Q: The target is a type II toxin-antitoxin system PemK/MazF family toxin from Chloroflexota, and the binder is a nanobody.

Target: MSPRPWHPQRGEVVLVRFPFLEIGGWVRVKPRPAVVVSGPVIHEQTADVLIAAISSRPTSRPLPTDYQIPYDTPEARAAGLKKTSWVKASNLATVPRAAVARRLGHLTAGGLRTVDDRLRLALGLG

Starting design: QVQLVETGGGLVQPGGSLRLSCTASGFTSNFMVFTWYRQAPGKQRELVAVILTADGKTNYTDSVRGRFTISRDNTKNMVYLQMNSLKPEDTAVYYCNVLFLDSWGQGTQVTVSS

The two are predicted to dock like this:
């Protein structure tokens, strides 16, 4: 059985496998949630996706670029998030598409518009 | 699409050196894990070395530690395996790969003559 190809789309919340190397060991993987922020040109012309990290750890110094998704709200349920979480628009990465393990959900249209505003703020784009 | 190309293999005397190169195209990420594997005739493919591009950390299988060095050109998606003090048991086809990628290049043959 060939699985249907799945391609991450902008606004999807995904689980990304982040590799790291422990001292004295081989590669280990830490799965972390993130929102896909790249558009079709990246997905069509590279083997990568651009993501904004999602954290469930509160910070004593929040940034105006953070977007909170409180636990047990419609946004959190649509995103597949089981804890109060923050989209960290200042924490951007390009990762290989093959490192995306699965989709957890998606932001609502309103949530994605909020993330777009926070990305503009983080990147100094008015 | 993604392509992996290994080069730099050849015939060398015991004690000699070779440098293998691996080009991986189609990526712009700095969050990749490059690996070198080798496969000798009649044996399973075995992991030789790994480099994480984000922080440059490396590891090696015990039989090559101290003799082989994996490195990366940070301006390119190119990875090298410097092989020093080569032994006949290092004879194999050498492959590079990127973690989670499910395809392989053709490899490059290394032969250490007796």

How does this design sit?

A: The structures and rankings here are all predictions, with no measured affinity behind them. With each chain numbered sequentially, rather than by an antibody scheme, CDR1 lies against target A47, D48 and A93 to P96, and its T28 and S29 hydrogen-bond to D48. Binder L47, V50 and N59 gather around target W26, while binder L52 covers target F20 and L21. From CDR3, F100 rests on target R17, V29, A98 and A99.

Q: What does the mutation N30S do in CDR1?

A: It ranks far higher than the start and becomes the incumbent, the design that later steps build on and are compared with. Binder N30 only grazes target T94, whereas S30 hydrogen-bonds to target D48 through both backbone and side chain. The loop resettles: binder M32 gains target F18 and P19, although binder G26 loses its backbone bond to target A47. A smaller polar residue probably fits this spot better.

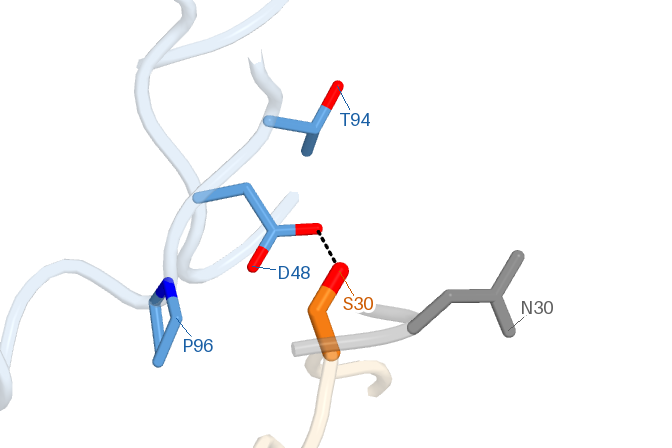
N30S beside target D48, T94 and P96, with the old binder laid onto the new pose, the old side chain gray, the new one orange and target residues blue. Dashes in these pictures mark polar contacts in a single prediction; some don't hold up in repeat predictions, and the text doesn't count them.

Q: What about T28S+T58M, in CDR1 and CDR2?

A: The pair ranks far lower. Binder position 28 trades a backbone bond with target A47 for one with D48, and S30 loses its side-chain bond to that aspartate. Binder position 58 hardly reaches target L21 as either residue. The disturbed CDR1 may be responsible, but this step cannot separate the mutations.

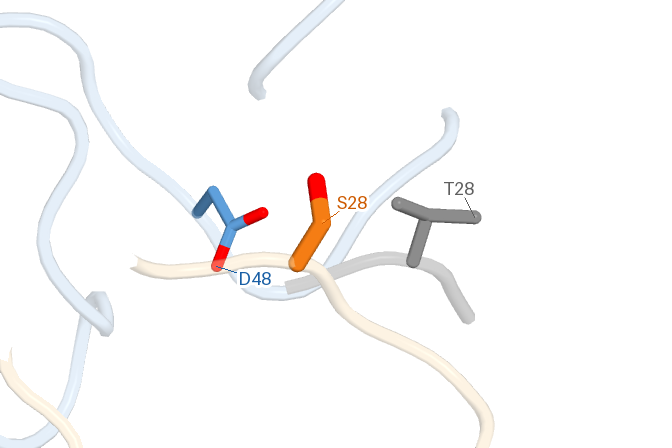
T28S beside target D48, with the old binder laid onto the new pose.

Q: And T28S alone?

A: It also ranks far lower, so it needs no help from T58M to do harm. Binder T28 has a backbone bond to target A47, while S28 merely brushes target D48 and T94. Again binder S30 loses its side-chain bond to D48. Threonine's branch may hold the loop in a useful shape.

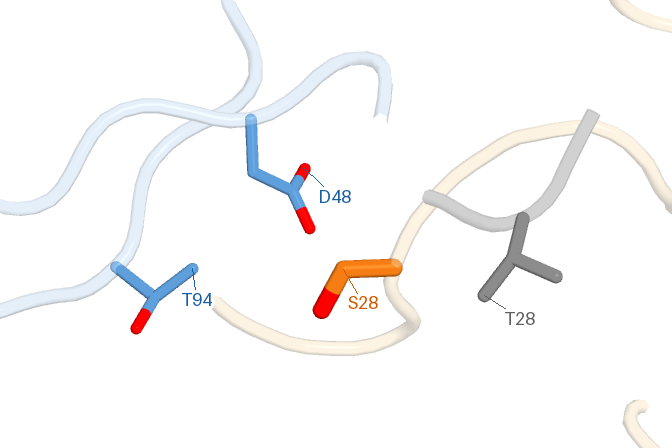
T28S near target D48 and T94, with the old binder laid onto the new pose.

Q: How does S30N+F100V fare, across CDR1 and CDR3?

A: It ranks far lower, and no reliable pose emerges. It removes both the serine bonded to target D48 and the ring lying on target R17, A98 and A99. Restoring asparagine undoes the earlier gain, so valine's share of the damage is unknown.

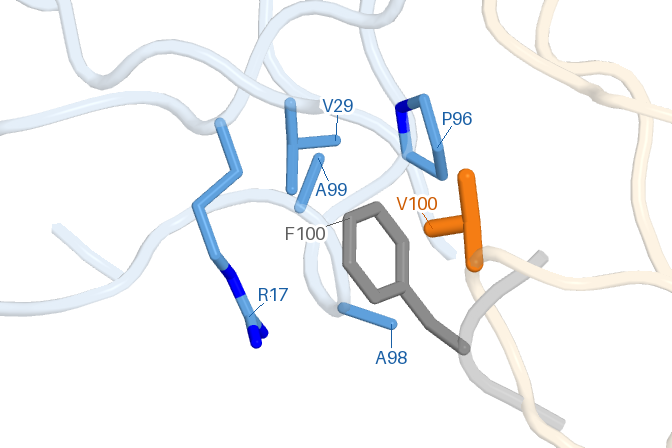
F100V laid onto the earlier design's pose, near target R17, V29, P96, A98 and A99.

Q: What happens with F100L, keeping S30?

A: This too ranks far lower. The binder cannot be placed with confidence, so there are no new contacts to read. Leucine is still hydrophobic, which suggests that the patch formed by target R17, A98 and A99 needs the reach or flat face of phenylalanine.

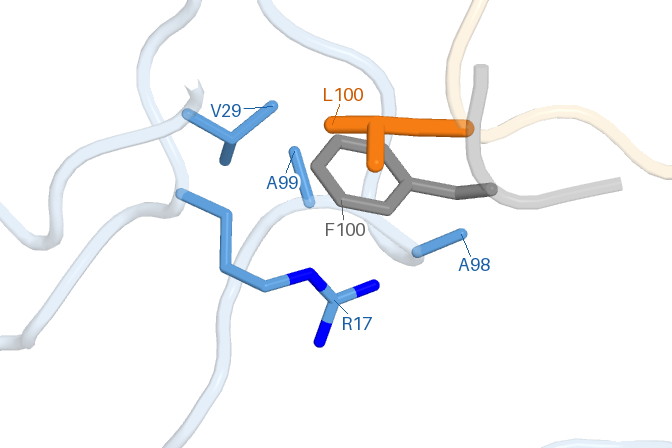
F100L with target R17, V29, A98 and A99.

Q: What comes of F27K+L101V, in CDR1 and CDR3?

A: The pair ranks higher, and both mutations join the incumbent. Binder F27 lies against target Q45, T46 and A47; K27 keeps only T46. Binder position 101 has no lasting target contact before or after. Lysine may suit this fairly polar edge better than an aromatic ring, but the contacts do not explain the gain, and neither mutation can take sole credit.

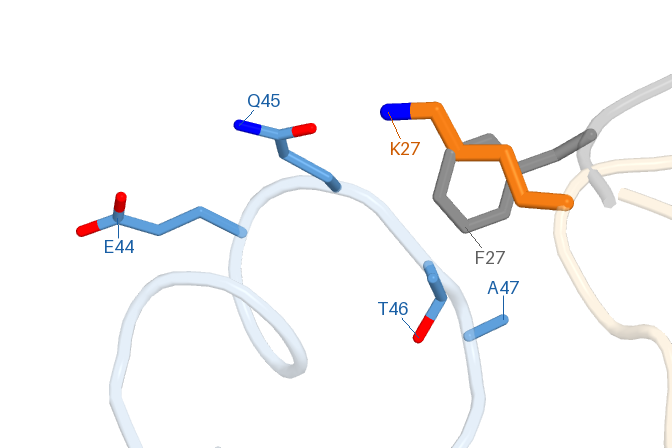
F27K beside target E44, Q45, T46 and A47.

Q: And M32H, further along CDR1?

A: The design ranks far lower and has no dependable pose. Binder M32 nestles among target F18, P19 and P96. That nonpolar surface plausibly suits a flexible, greasy methionine better than a rigid, polar histidine ring.

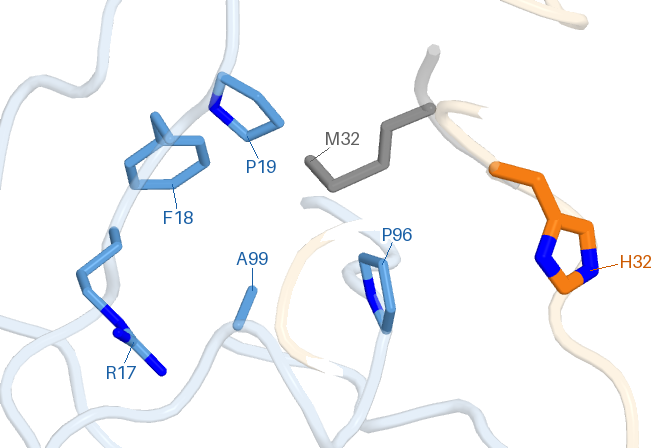
M32H among target R17, F18, P19, P96 and A99.

Q: What does T58I do in CDR2?

A: It ranks far lower. Threonine and isoleucine both scarcely reach target L21. Elsewhere, binder K57 gains contact with L21, and binder K27 gains target A47 and a hydrogen bond to the backbone of target T46. These additions leave the drop unexplained, and show that more contact need not mean a better design.

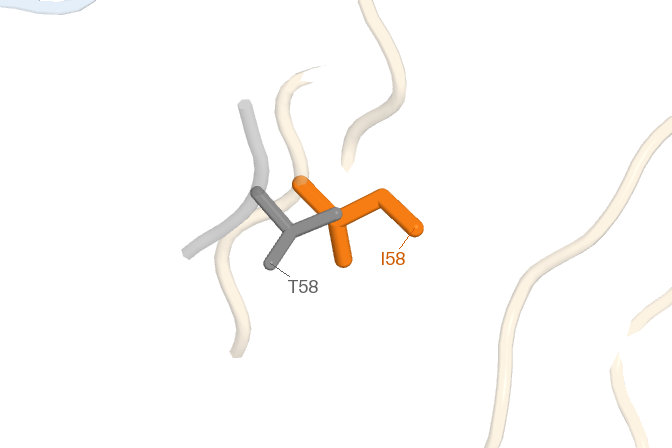
T58I, with no target residue close enough to be drawn.

Q: How about T28V in CDR1?

A: That ranks far lower than the incumbent. Binder T28 now only skims target A47 and D48, and valine only skims A47. Yet binder S30 loses its bond to D48, and M32 leaves target F18 and P19. Serine keeps threonine's hydroxyl and valine keeps its branching, so the loop seems to need both features.

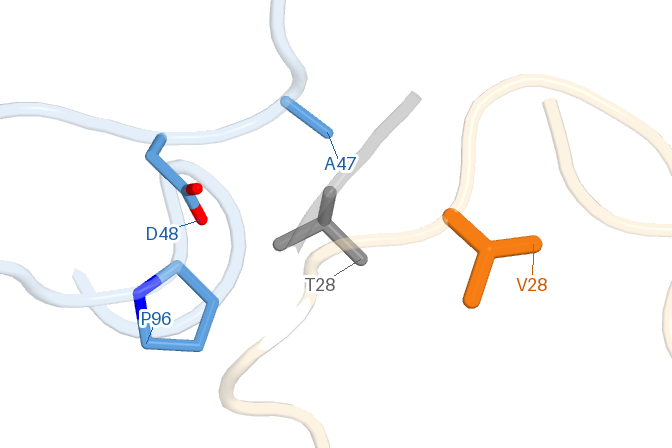
T28V near target A47, D48 and P96.

Q: Where does L99W, in CDR3, rank?

A: Far lower. Binder L99 sits on target P19, whereas tryptophan lies on target V27 and V29 instead. Binder K27 also comes close to target R97, putting positive charges together. The larger ring may fit poorly at P19 and nudge the binder into a less favorable position.

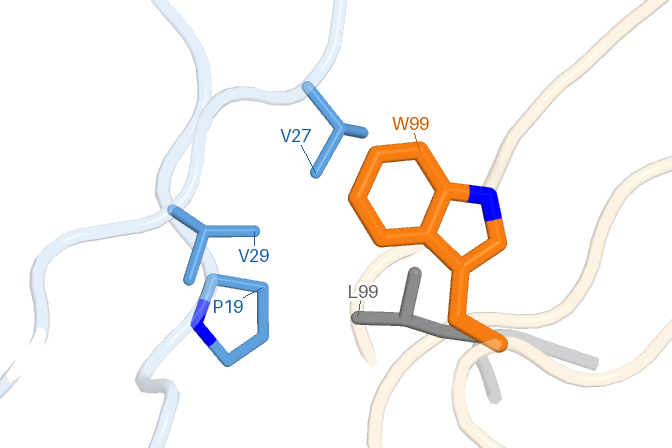
L99W with target P19, V27 and V29.

Q: What about S30L+N59V, in CDR1 and CDR2?

A: Together they rank far lower. Binder position 30 loses its bond to target D48 and finds no stable replacement. Binder N59 touches target L21 and W26 and hydrogen-bonds to the backbone of G25; valine's side chain cannot make that bond and rests on target L21, G25 and V27. The pose shifts, and binder M32 leaves target F18 and P19. Either loss of a polar side chain could contribute.

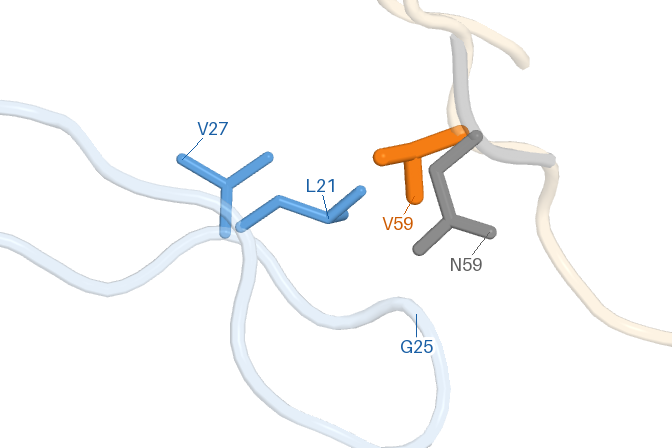
N59V near target L21, G25 and V27, with the old binder laid onto the new pose.

Q: What follows from V50A in CDR2?

A: A far lower rank. Binder V50 presses against target W26, while alanine makes only glancing contact with W26 and V27. Binder N59 also loses target L21. Valine's bulk probably fills space beside the tryptophan that a lone methyl group leaves open.

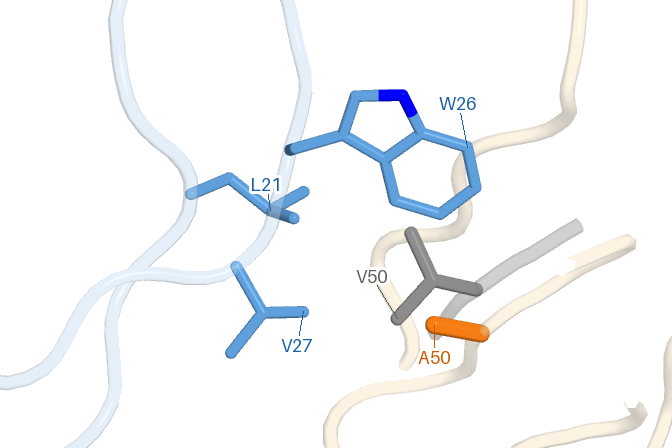
V50A beside target L21, W26 and V27.

Q: And the same substitution in CDR1, V33A?

A: It ranks about level, and the incumbent keeps V33. Alanine gives up valine's contacts with target P19 and V27, and binder N59 loses target L21. However, binder L52 picks up target P19, and binder M32 gains target V95 and A99. Those neighbors may make up for the missing bulk.

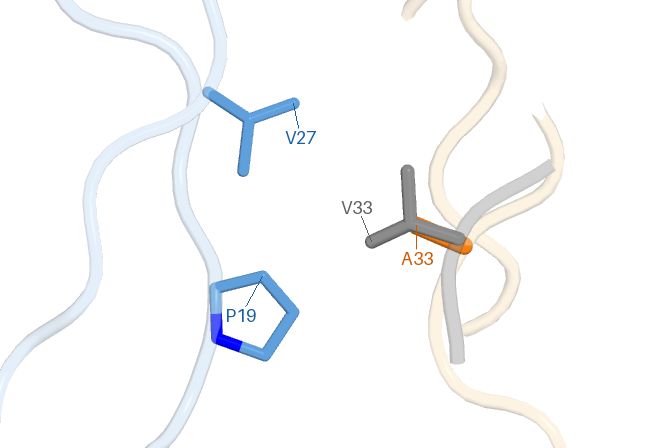
V33A with target P19 and V27.

Q: What does S30L do on its own?

A: It ranks lower. Serine's side-chain bond to target D48 goes, although leucine bonds to D48 through its backbone and leans on target P96. These contacts may partly compensate, but a small polar residue still appears preferable. The steeper fall with S30L+N59V suggests that N59V adds a cost in that pairing.

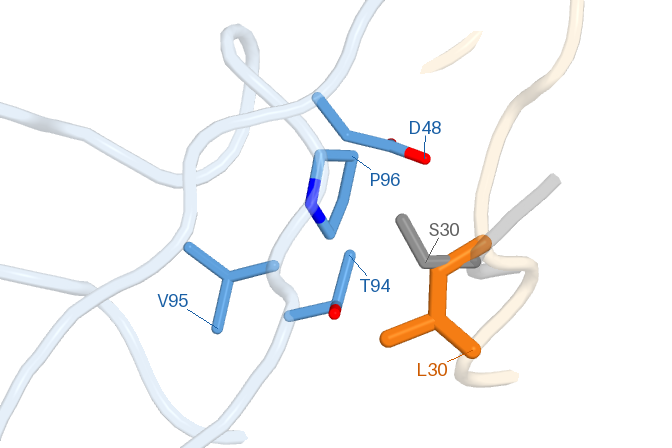
S30L beside target D48, T94, V95 and P96.

Q: How does L52R fare in CDR2?

A: The variant ranks far lower, with no trustworthy placement on the target. Binder L52 covers target F20 and L21. Arginine would bring a charge onto that hydrophobic patch, which is likely costly without a partner to balance it.

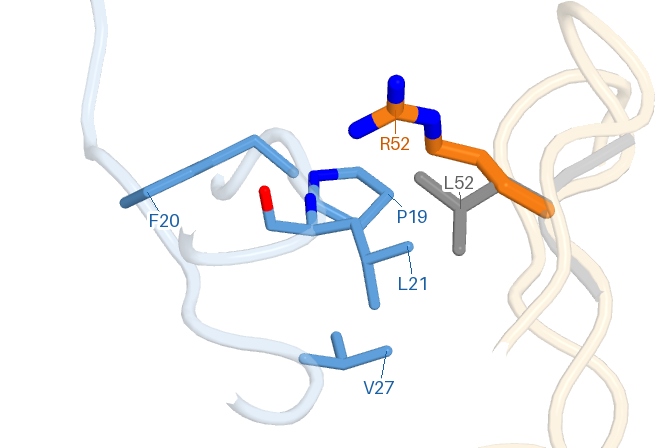
L52R laid onto the earlier design's pose, near target P19, F20, L21 and V27.

Q: What about S30N+K57F, in CDR1 and CDR2?

A: This pair ranks far lower, and its pose is uncertain. In the incumbent, S30 bonds to target D48, while K57 has only marginal contact with target L21. Asparagine at binder position 30 is the natural suspect given the earlier steps, but the effect of K57F is not isolated.

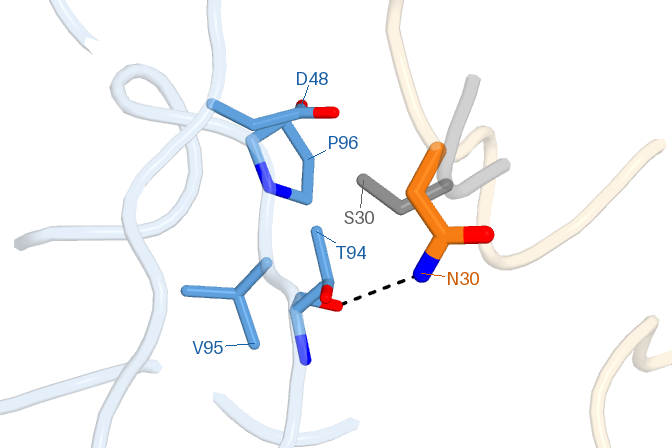
S30N with target D48, T94, V95 and P96.

Q: And S29K in CDR1?

A: It ranks higher and becomes the incumbent. Binder S29 hydrogen-bonds to target D48 through its side chain; K29 does so through its backbone and also lies against target T46. Binder S30 exchanges its side-chain bond to D48 for one to the backbone of target T94. The gain may come from this reseating of the loop, as no salt bridge from the lysine appears.

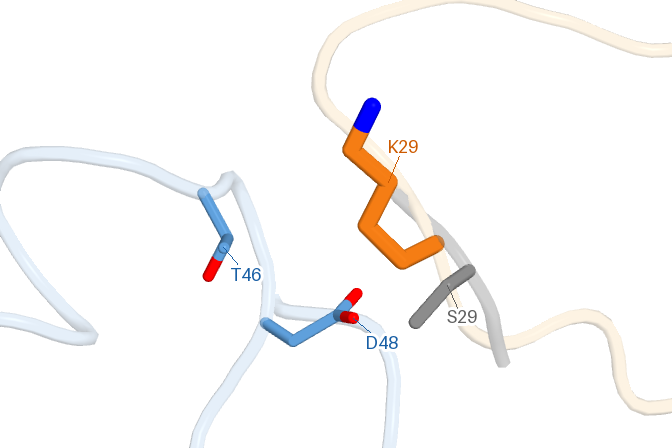
S29K beside target T46 and D48.

Q: What does K29V+T58L do, across CDR1 and CDR2?

A: It ranks lower. Valine at binder position 29 touches target A47 and P96 in place of T46 and D48. Binder S30 loses target T94, and binder K27 cedes its backbone bond with target A47 to binder T28 while approaching the like-charged target R97. Binder position 58 stays at the fringe of target L21. The CDR1 changes look unfavorable, but T58I shows that position 58 can matter too, so the cause is unresolved.

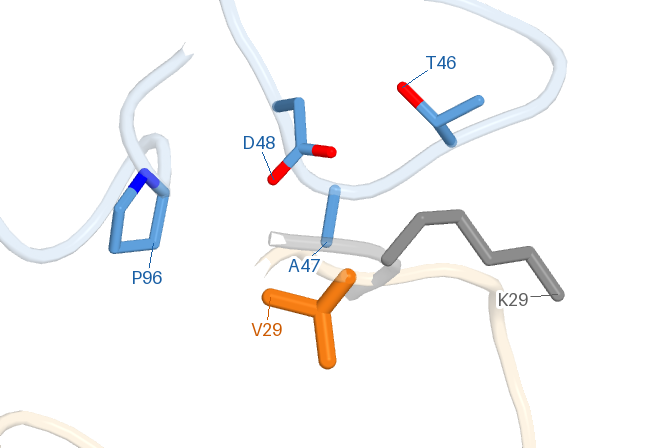
K29V near target T46, A47, D48 and P96.

Q: Which design is best overall?

A: The one carrying F27K+S29K+N30S+L101V, which ranks far higher than the start and has a confidently predicted interface.

Its sequence: QVQLVETGGGLVQPGGSLRLSCTASGKTKSFMVFTWYRQAPGKQRELVAVILTADGKTNYTDSVRGRFTISRDNTKNMVYLQMNSLKPEDTAVYYCNVLFVDSWGQGTQVTVSS

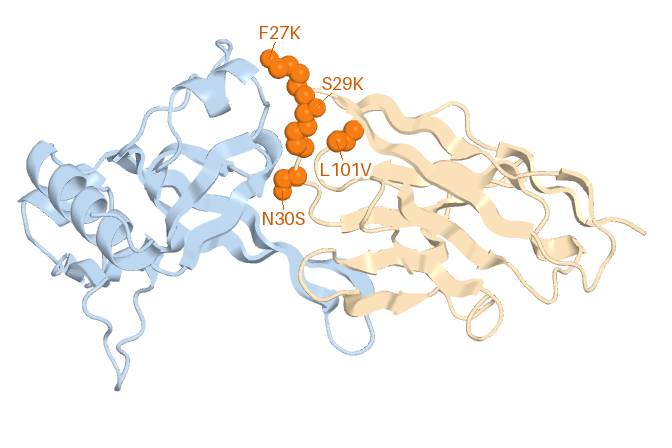
The whole final complex, with the target pale blue, the binder pale orange and side chains that differ from the start as orange spheres.

Q: What does this target want from a binder?

A: The predictions favor a CDR1 fastened by hydrogen bonds next to a broad hydrophobic contact. The backbones of binder K27, K29 and S30 engage target A47 and D48, and the hydroxyl of S30 reaches the backbone of target T94. Serine is preferred to asparagine or leucine at binder position 30, and lysine to serine at 29.

For packing, they favor flexible, nonpolar binder M32 against target F18, P19, V95, P96 and A99, and aromatic binder F100 against target R17, V29, A98 and A99. Medium aliphatic side chains suit the rest: binder L52 on target F20 and L21, binder L99 on target P19, and binder V50, alongside the unvaried L47, on target W26. Binder N59 adds an amide that bonds to the backbone of target G25, while binder position 33 tolerates alanine.

On the binder, the predictions argue against histidine at 32, arginine at 52, tryptophan at 99 and smaller side chains at 50 or 100. They also favor keeping T28 and T58, which are sensitive to mutation despite having little contact with the target.